# Antibody recognition of a Nocardiaceae N-acetyltransferase domain

The surface covered in this study spans strands, helices and connecting loops of an N-acetyltransferase domain-containing protein from Nocardiaceae. The binder is an antibody Fv with a heavy chain (HC) and a light chain (LC), each numbered sequentially.

Target: MSTEVRLNTALERFEIHVDGAIAGYAEYQDTQSERAFVHTEIYPSYEGQGYGRDLLEAALNSTAADKLGALPMCPMVHHFIQTRPEYLVMVPHWARDSLNLPQ

Starting Fv: VH: EVQLVESGGALVQPGRSLRLSCAASGFTISNNVMHWVRQAPGKGLEWVSGILASLGVTGYADSVKGRFTISRDNAKNSLYLQVNSLRAEDTALYYCVKSFFRSKSPDDTEEDQEYWGQGTLVTVSS VL: DIVMTQFPLSLPVTPGEPASISCRSSQSLEGLNGNNKLDWYLQKPGQSPQLLIYLASNRASGVPDRFSGSGSGTDFTLKISRVEAEDVGVYYCMQSAGPTTFGQGTRLEIK

Predicted structure:
């Protein structure tokens, strides 16, 4: 079993592929300073197998490497970030109250 | 050329309200993060509020939460700050500021530019 | 909140001599990629603030090379190698590692 997360710049999304088939994606919109994650989906047959975590770890690590902050506008990224301090630091402090995230 | 022109500052009594405006040109505010920063006379700088104009995400300093409301009109390329229940400590020059200073991607030059307007003065006095 | 403390608060200098301004934060300003989220601003008399240094050590576009920034973690320094008359004003450090806060300012004046 092989798992790969790819950046699809044309569709503005990160994709997770399992044995060569797309299993889910995380869509984004970039500003000058932040990547806003606006929609994330794991297809039903791939749910509950840790692929969501794999996708979001790779997406957020890639975003940090691009020197961008993160805005978790969709529920899956929001939940993922809430308890992970290593990724919470990517959320600009000015937006945290509006996003219901800890200061 | 990027320009930010603030207006709406006035001399008012405590408890009154004002609407501050910032007209932007040379860029599209809907693609940007915008902020208000204030400076009391003879004092330092204080961040007040910010907004991601495309998605409407807002933030406020604790000193103004519940009293101030940031907003924008993307069609007029303008930023606003509604300042209610004004107190003497809100007396300041209010600056409109474009974007945080950050690069976008590994391929871009790190020549991010931050722009400040000239400010609009709010004076709260009895 | 992260408290930013500047030293000195007042800095009289003779033109042509070096100047140094310190900024200390109550918490580390180091971000995820090792960048320190500290910026330096100059506010000249009667003007809006202008960015001098970003991410602790990078000069903003158009800033003379006599300005340099250094430091990491909690301790940061702005240096001017040879002060000129046009450098008069108030210098602020600003952090964005937490909710944005500014130092109290350092007033640089010509003796």
């Amino acid at each position: 079993m092989s798992t790969e997360v790819r950046l699809n710049t044309a569709l503005e999304r990160f994709e997770i592929h399992v044995d060569g088939a797309i299993a889910g994606y995380a869509e984004y919109q970039d500003t000058q300073s932040e990547r806003a994650f606006v929609h994330t989906e794991i297809y039903p047959s791939y749910e509950g197998q840790g692929y969501g975590r794999d996708l979001l770890e790779a997406a957020l690590n890639s975003t940090a490497a691009d020197k961008l902050g993160a805005l978790p506008m969709c529920p899956m990224v929001h939940h993922f970030i809430q308890t992970r301090p290593e990724y919470l630091v990517m959320v600009p402090h000015w937006a945290r109250d509006s996003l219901n995230l800890p200061q | 050329e990027v320009q930010l022109v603030e207006s709406g500052g006035a001399l008012v009594q405590p408890g009154r309200s004002l609407r501050l405006s910032c007209a932007a040109s040379g860029f599209t505010i809907s693609n940007n993060v915008m902020h208000w920063v204030r400076q009391a006379p003879g004092k330092g700088l204080e961040w007040v509020s910010g907004i991601l104009a495309s998605l409407g995400v807002t933030g406020y300093a604790d000193s103004v939460k519940g009293r101030f409301t940031i907003s924008r009109d993307n069609a007029k390329n303008s930023l606003y700050l509604q300042v209610n229940s004004l107190r003497a400590e809100d007396t300041a020059l209010y600056y409109c500021v474009k974007s945080f200073f950050r690069s976008k991607s590994p391929d871009d030059t790190e020549e991010d530019q931050e722009y400040w307007g000239q400010g609009t003065l709010v004076t709260v006095s009895s | 909140d992260i408290v930013m403390t500047q030293f000195p608060l007042s800095l009289p200098v003779t033109p042509g001599e070096p100047a140094s301004i310190s900024c200390r934060s109550s918490q580390s300003l180091e971000g995820l990629n090792g960048n320190n989220k500290l910026d330096w601003y100059l506010q000249k008399p009667g003007q809006s603030p202008q960015l001098l240094i970003y991410l602790a050590s990078n000069r903003a576009s158009g800033v003379p090379d006599r300005f340099s920034g250094s430091g990491s973690g909690t301790d940061f320094t702005l240096k001017i190698s040879r002060v000129e008359a046009e450098d008069v004003g108030v210098y602020y450090c600003m952090q964005s590692a937490g909710p944005t806060t500014f130092g109290q300012g350092t007033r640089l004046e010509i003796k």

Nothing here is measured in a laboratory: every structure and outcome is a computed prediction. Each design is compared with the template, the best sequence up to that point. The starting Fv, which the model cannot place reliably on the target, is the initial template.

## The loops of both chains

The first design combines HC S103L in CDR-H3 with LC S96G, G98P and P99A in CDR-L3. The predicted verdict is an impaired binder. The mutations remove two hydroxyls and shift a proline, but neither design nor template has a dependable pose, so contacts cannot explain the result.

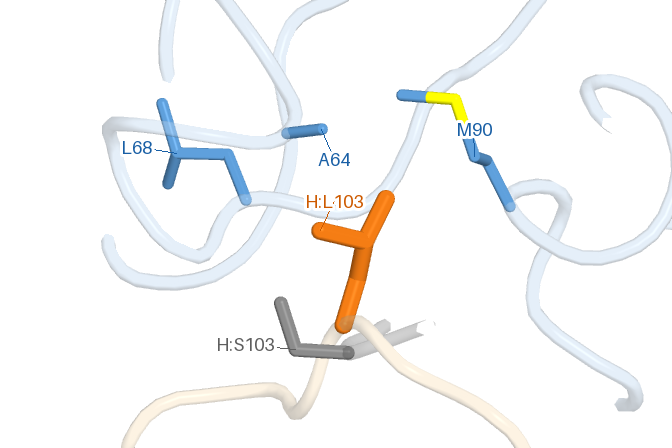
HC S103L with target Ala64, Leu68 and Met90, the old binder overlaid on the new pose; old side chains are gray, new ones orange and target residues blue. In every panel, a dashed line is a polar contact in that particular model; some don't hold up in repeat predictions, and the text doesn't count them.

HC L55I and G59S in CDR-H2, HC F100W in CDR-H3 and LC L32F in CDR-L1 together disfavor binding in the model. Larger rings offer more surface to bury, yet the placement stays uncertain.

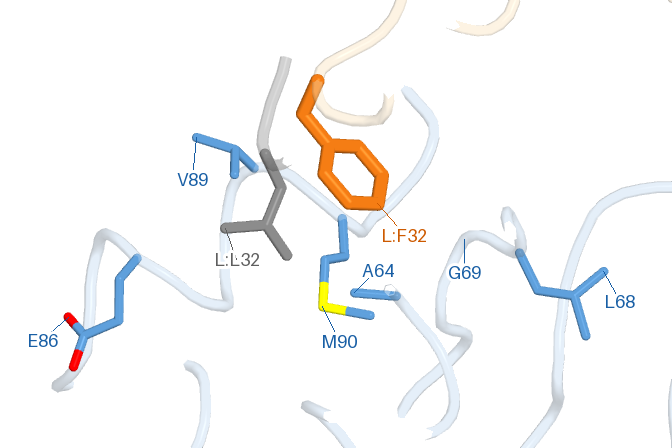
LC L32F with target Ala64, Leu68, Glu86, Val89 and Met90.

For HC N32A and V33I in CDR-H1 with HC G50R in CDR-H2, the computed result is a setback. Arginine may be hard to accommodate where glycine stood, although no trustworthy contacts confirm this.

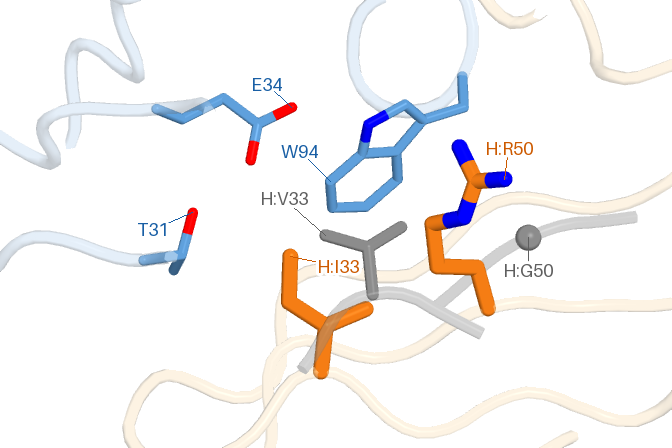
HC V33I and G50R with target Thr31, Glu34 and Trp94.

In silico, affinity declines relative to the template with HC I51Y in CDR-H2, HC K98H at the base of CDR-H3 and LC G98W in CDR-L3. All three introduce rings, and the complex remains ill defined.

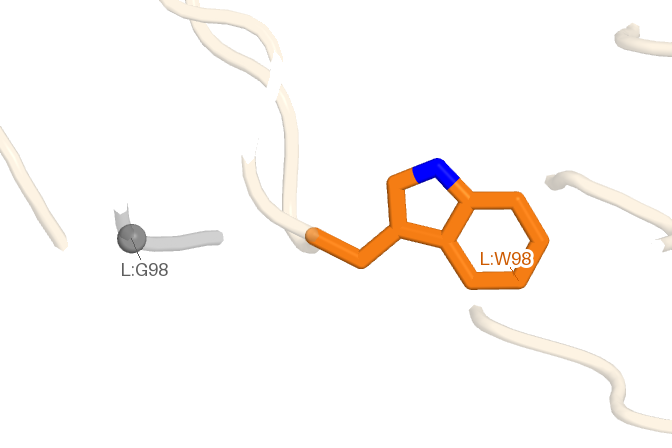
LC G98W, with the old binder overlaid on the new pose and no target residue near enough to draw.

## CDR-H2 and its neighbours

The next design carries HC L55Y, HC S99R and R102L in CDR-H3, and LC N33Y in CDR-L1. It is predicted to be a poorer binder. Two tyrosines arrive and a positive charge moves along CDR-H3, with no clear docking arrangement to interpret.

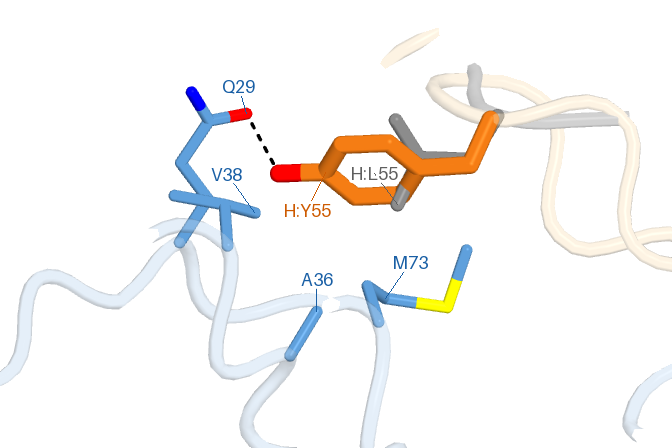
HC L55Y with target Gln29, Ala36, Val38 and Met73.

HC V57F in CDR-H2, HC P106M in CDR-H3 and LC P99S are jointly expected to disfavor binding. Removing two prolines could loosen both third loops, but the unsettled pose leaves this a conjecture.

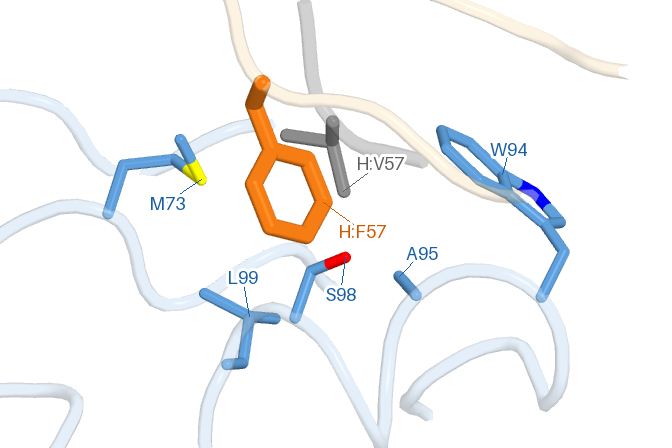
HC V57F with target Met73, Trp94, Ala95, Ser98 and Leu99.

HC G50F and L55N with LC G98L amount to a predicted setback. Two glycines acquire bulky side chains and a leucine gives way to a polar amide. No partners can be assigned to them with confidence.

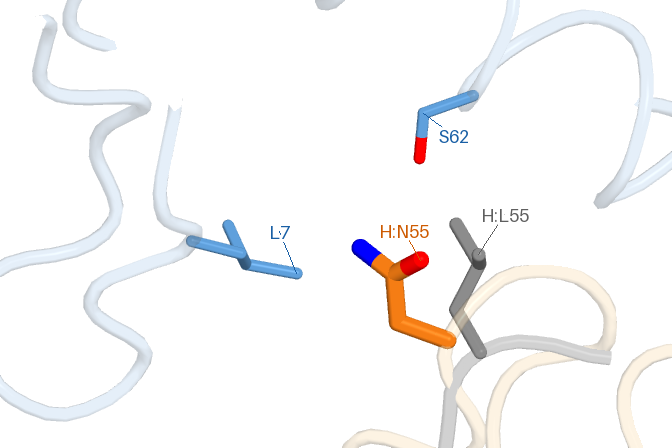
HC L55N with target Leu7 and Ser62, the old binder overlaid on the new pose.

With HC L55V, G59M, K98S and P106N, modelled affinity falls below the template's. CDR-H2 redistributes its hydrophobic bulk while CDR-H3 loses a charge and a proline. The structure is too uncertain to single out a cause.

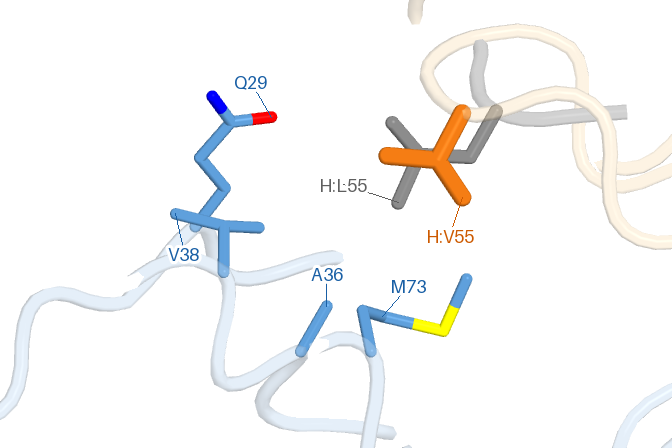
HC L55V with target Gln29, Ala36, Val38 and Met73.

## CDR-H3 and CDR-L3

HC S103N with LC G98P and P99Y gives, by prediction, an impaired binder. As in the first design, the CDR-L3 proline moves back one place, which may reshape the loop. Again no reliable interface emerges.

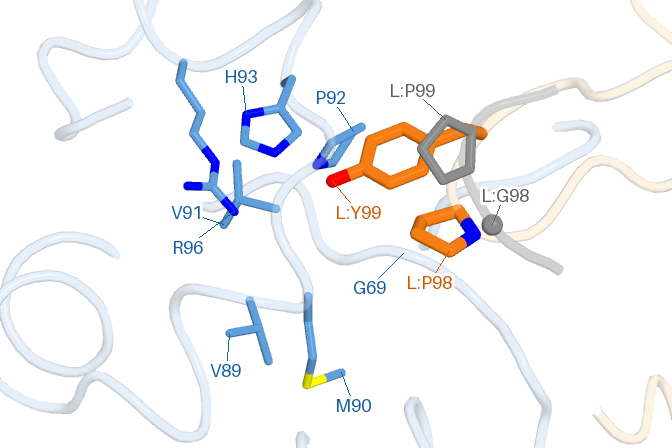
LC G98P and P99Y with target Val89, Met90, His93 and Arg96, the old binder overlaid on the new pose.

HC R102E and S105N in CDR-H3, together with LC P99T, work against binding in the calculation. One charge is reversed, but without a settled orientation the loss cannot be traced to electrostatics.

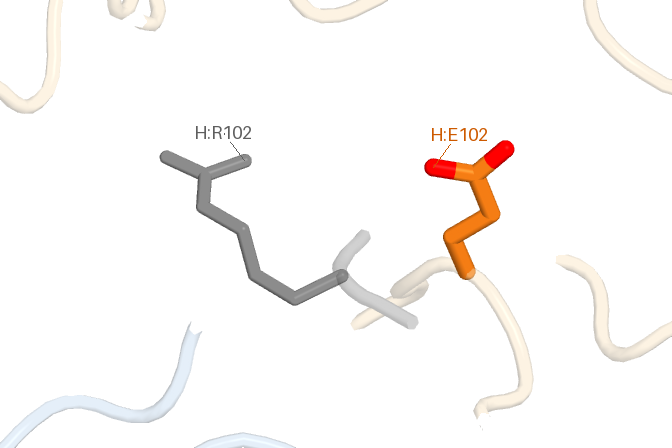
HC R102E, with the old binder overlaid on the new pose and no target residue close enough to show.

The computed summary for HC G59V, F100P and S105R with LC G98D is a setback. Replacing glycines and adding a proline restricts the backbone, and two new charges appear. Their surroundings on the target remain unresolved.

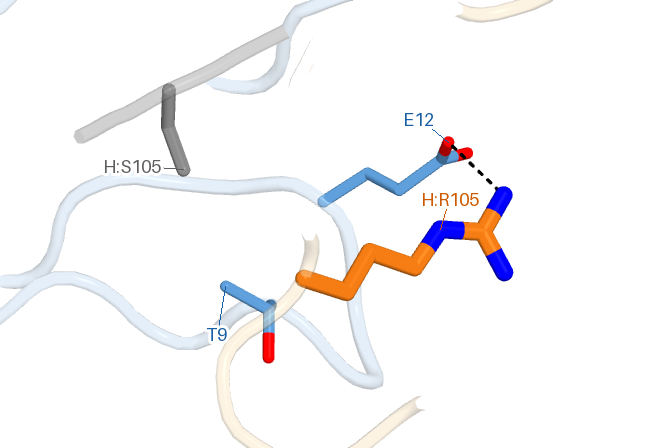
HC S105R with target Thr9 and Glu12, the old binder overlaid on the new pose.

## The HC loops and their surroundings

In silico, HC V33P, L55Y and F100H lower affinity relative to the template. Proline removes a backbone NH from CDR-H1, and the other two loops gain polar rings. The pose is still too doubtful to explain the decline.

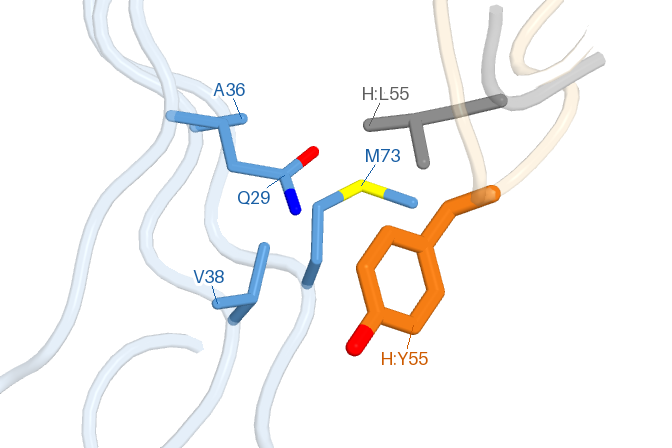
HC L55Y with target Gln29, Ala36, Val38 and Met73.

For HC V33T in CDR-H1 with HC T58V and G59S in CDR-H2, the predicted verdict is a weaker binder. Valine and threonine are similar in shape, so these mutations mainly rearrange and add hydroxyls. No credible contacts result, and the starting Fv remains the template.

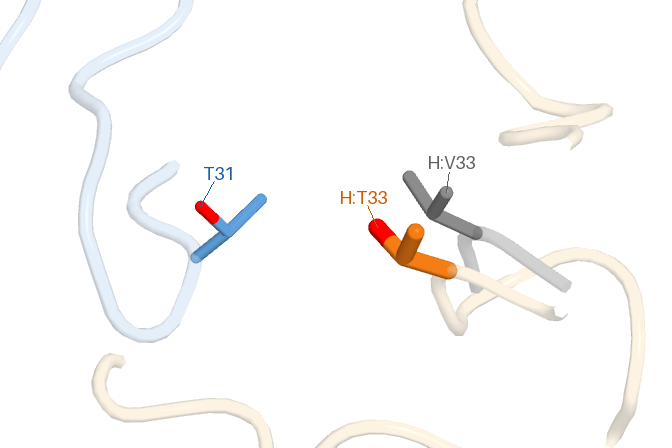
HC V33T with target Thr31, the old binder overlaid on the new pose.

HC V57I in CDR-H2, HC F101T and S103R in CDR-H3, and LC A97Y in CDR-L3 strongly favor binding in the model. Where the template has no definable contacts, this design adopts a well-defined pose.

HC Ile57 nestles among target Leu71, Met73, Trp94, Ala95 and Leu99. This patch is largely nonpolar, and isoleucine, one carbon larger than valine, plausibly fills it well. HC Thr101 lies against target Gln32, a polar neighbour that may suit a small hydroxyl-bearing residue better than phenylalanine. LC Tyr97 rests on target Val89, offering a broad ring in place of a methyl group. HC Arg103 has no consistent partner on the target.

Because the four mutations arrive together, none can claim the gain alone. All are carried forward in the new template.

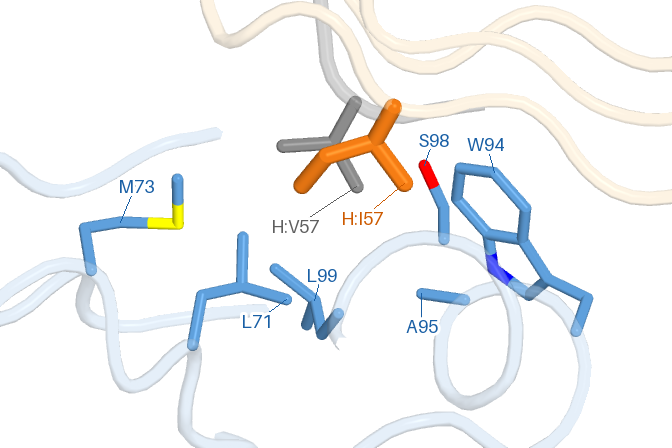
HC V57I with target Leu71, Met73, Trp94, Ala95, Ser98 and Leu99.

HC N32Y in CDR-H1, L55F in CDR-H2 and F100G in CDR-H3 yield a predicted improvement. In the template, HC Leu55 reaches only target Met73. Phe55 keeps that contact and extends across the target's strand residues Gln29, Ala36 and Val38, a surface that probably suits a flat, nonpolar ring. HC Tyr32 stays against target Gln32 but gives up the hydrogen bond that asparagine makes. HC Gly100 retains the backbone hydrogen bond to target Ser33, which needs no side chain.

Contacts also shift elsewhere. HC Arg103 gains a salt bridge to target Asp30 and leans on target Leu68, while coming near the like charge of target Arg35. HC Val33 and Ser99 lose their backbone hydrogen bonds to target Gln32, and Val33 no longer nestles against it. The added packing and salt bridge may outweigh these losses, though no mutation is tested alone. All three are retained.

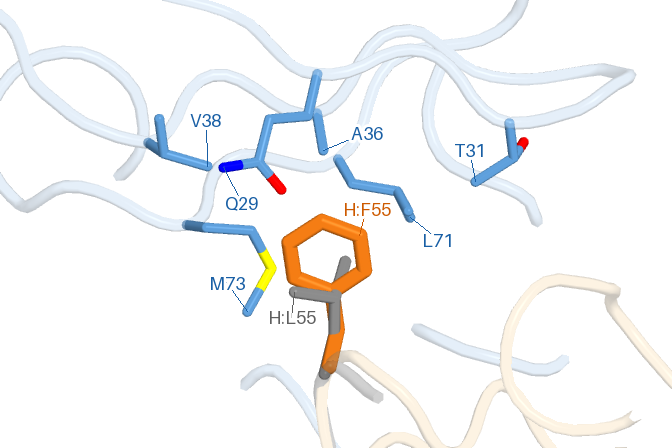
HC L55F with target Gln29, Thr31, Ala36, Val38, Leu71 and Met73.

## The assembled interface

The best design overall carries HC N32Y, L55F, V57I, F100G, F101T and S103R with LC A97Y. It has a confidently modelled interface and is predicted to bind far better than the starting Fv.

Final Fv: VH: EVQLVESGGALVQPGRSLRLSCAASGFTISNYVMHWVRQAPGKGLEWVSGILASFGITGYADSVKGRFTISRDNAKNSLYLQVNSLRAEDTALYYCVKSGTRRKSPDDTEEDQEYWGQGTLVTVSS VL: DIVMTQFPLSLPVTPGEPASISCRSSQSLEGLNGNNKLDWYLQKPGQSPQLLIYLASNRASGVPDRFSGSGSGTDFTLKISRVEAEDVGVYYCMQSYGPTTFGQGTRLEIK

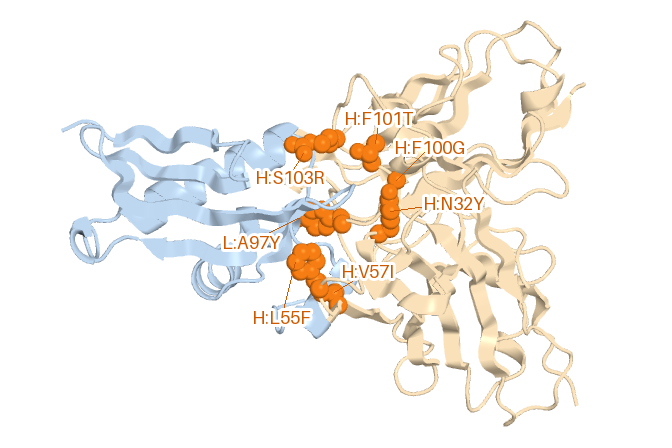
The whole final complex, with the target pale blue, the binder pale orange and side chains that differ from the start as orange spheres.

The predictions favor nonpolar side chains over the target's hydrophobic patch: an aromatic ring at HC position 55 across Ala36, Val38 and Met73, and a branched aliphatic residue at HC position 57 among Leu71, Met73, Trp94 and Leu99. HC Val33, His35 and Trp47 also surround target Trp94. On the LC, Leu32 covers target Ala64, Tyr87 and Met90, Tyr97 meets target Val89, and Pro99 meets target His93.

The target's Gln32–Ser33 loop appears to want close polar contact, supplied by the backbones of HC Gly100 and Arg102 and by the small HC Thr101, with HC Tyr32 alongside. Its acidic residues pair with long, positive side chains: HC Arg103 with Asp30 and Asp66, and HC Lys65 with Asp97.

Further positive charge near target Arg35 or Arg96 is probably best avoided, since HC Arg103 and LC Lys37 already lie close to them. Every design that replaces HC Gly50 or Gly59, or LC Gly98 or Pro99, also fares worse in the model. Those results all involve several mutations on a template with no settled pose, so they counsel caution without ruling out any single substitution.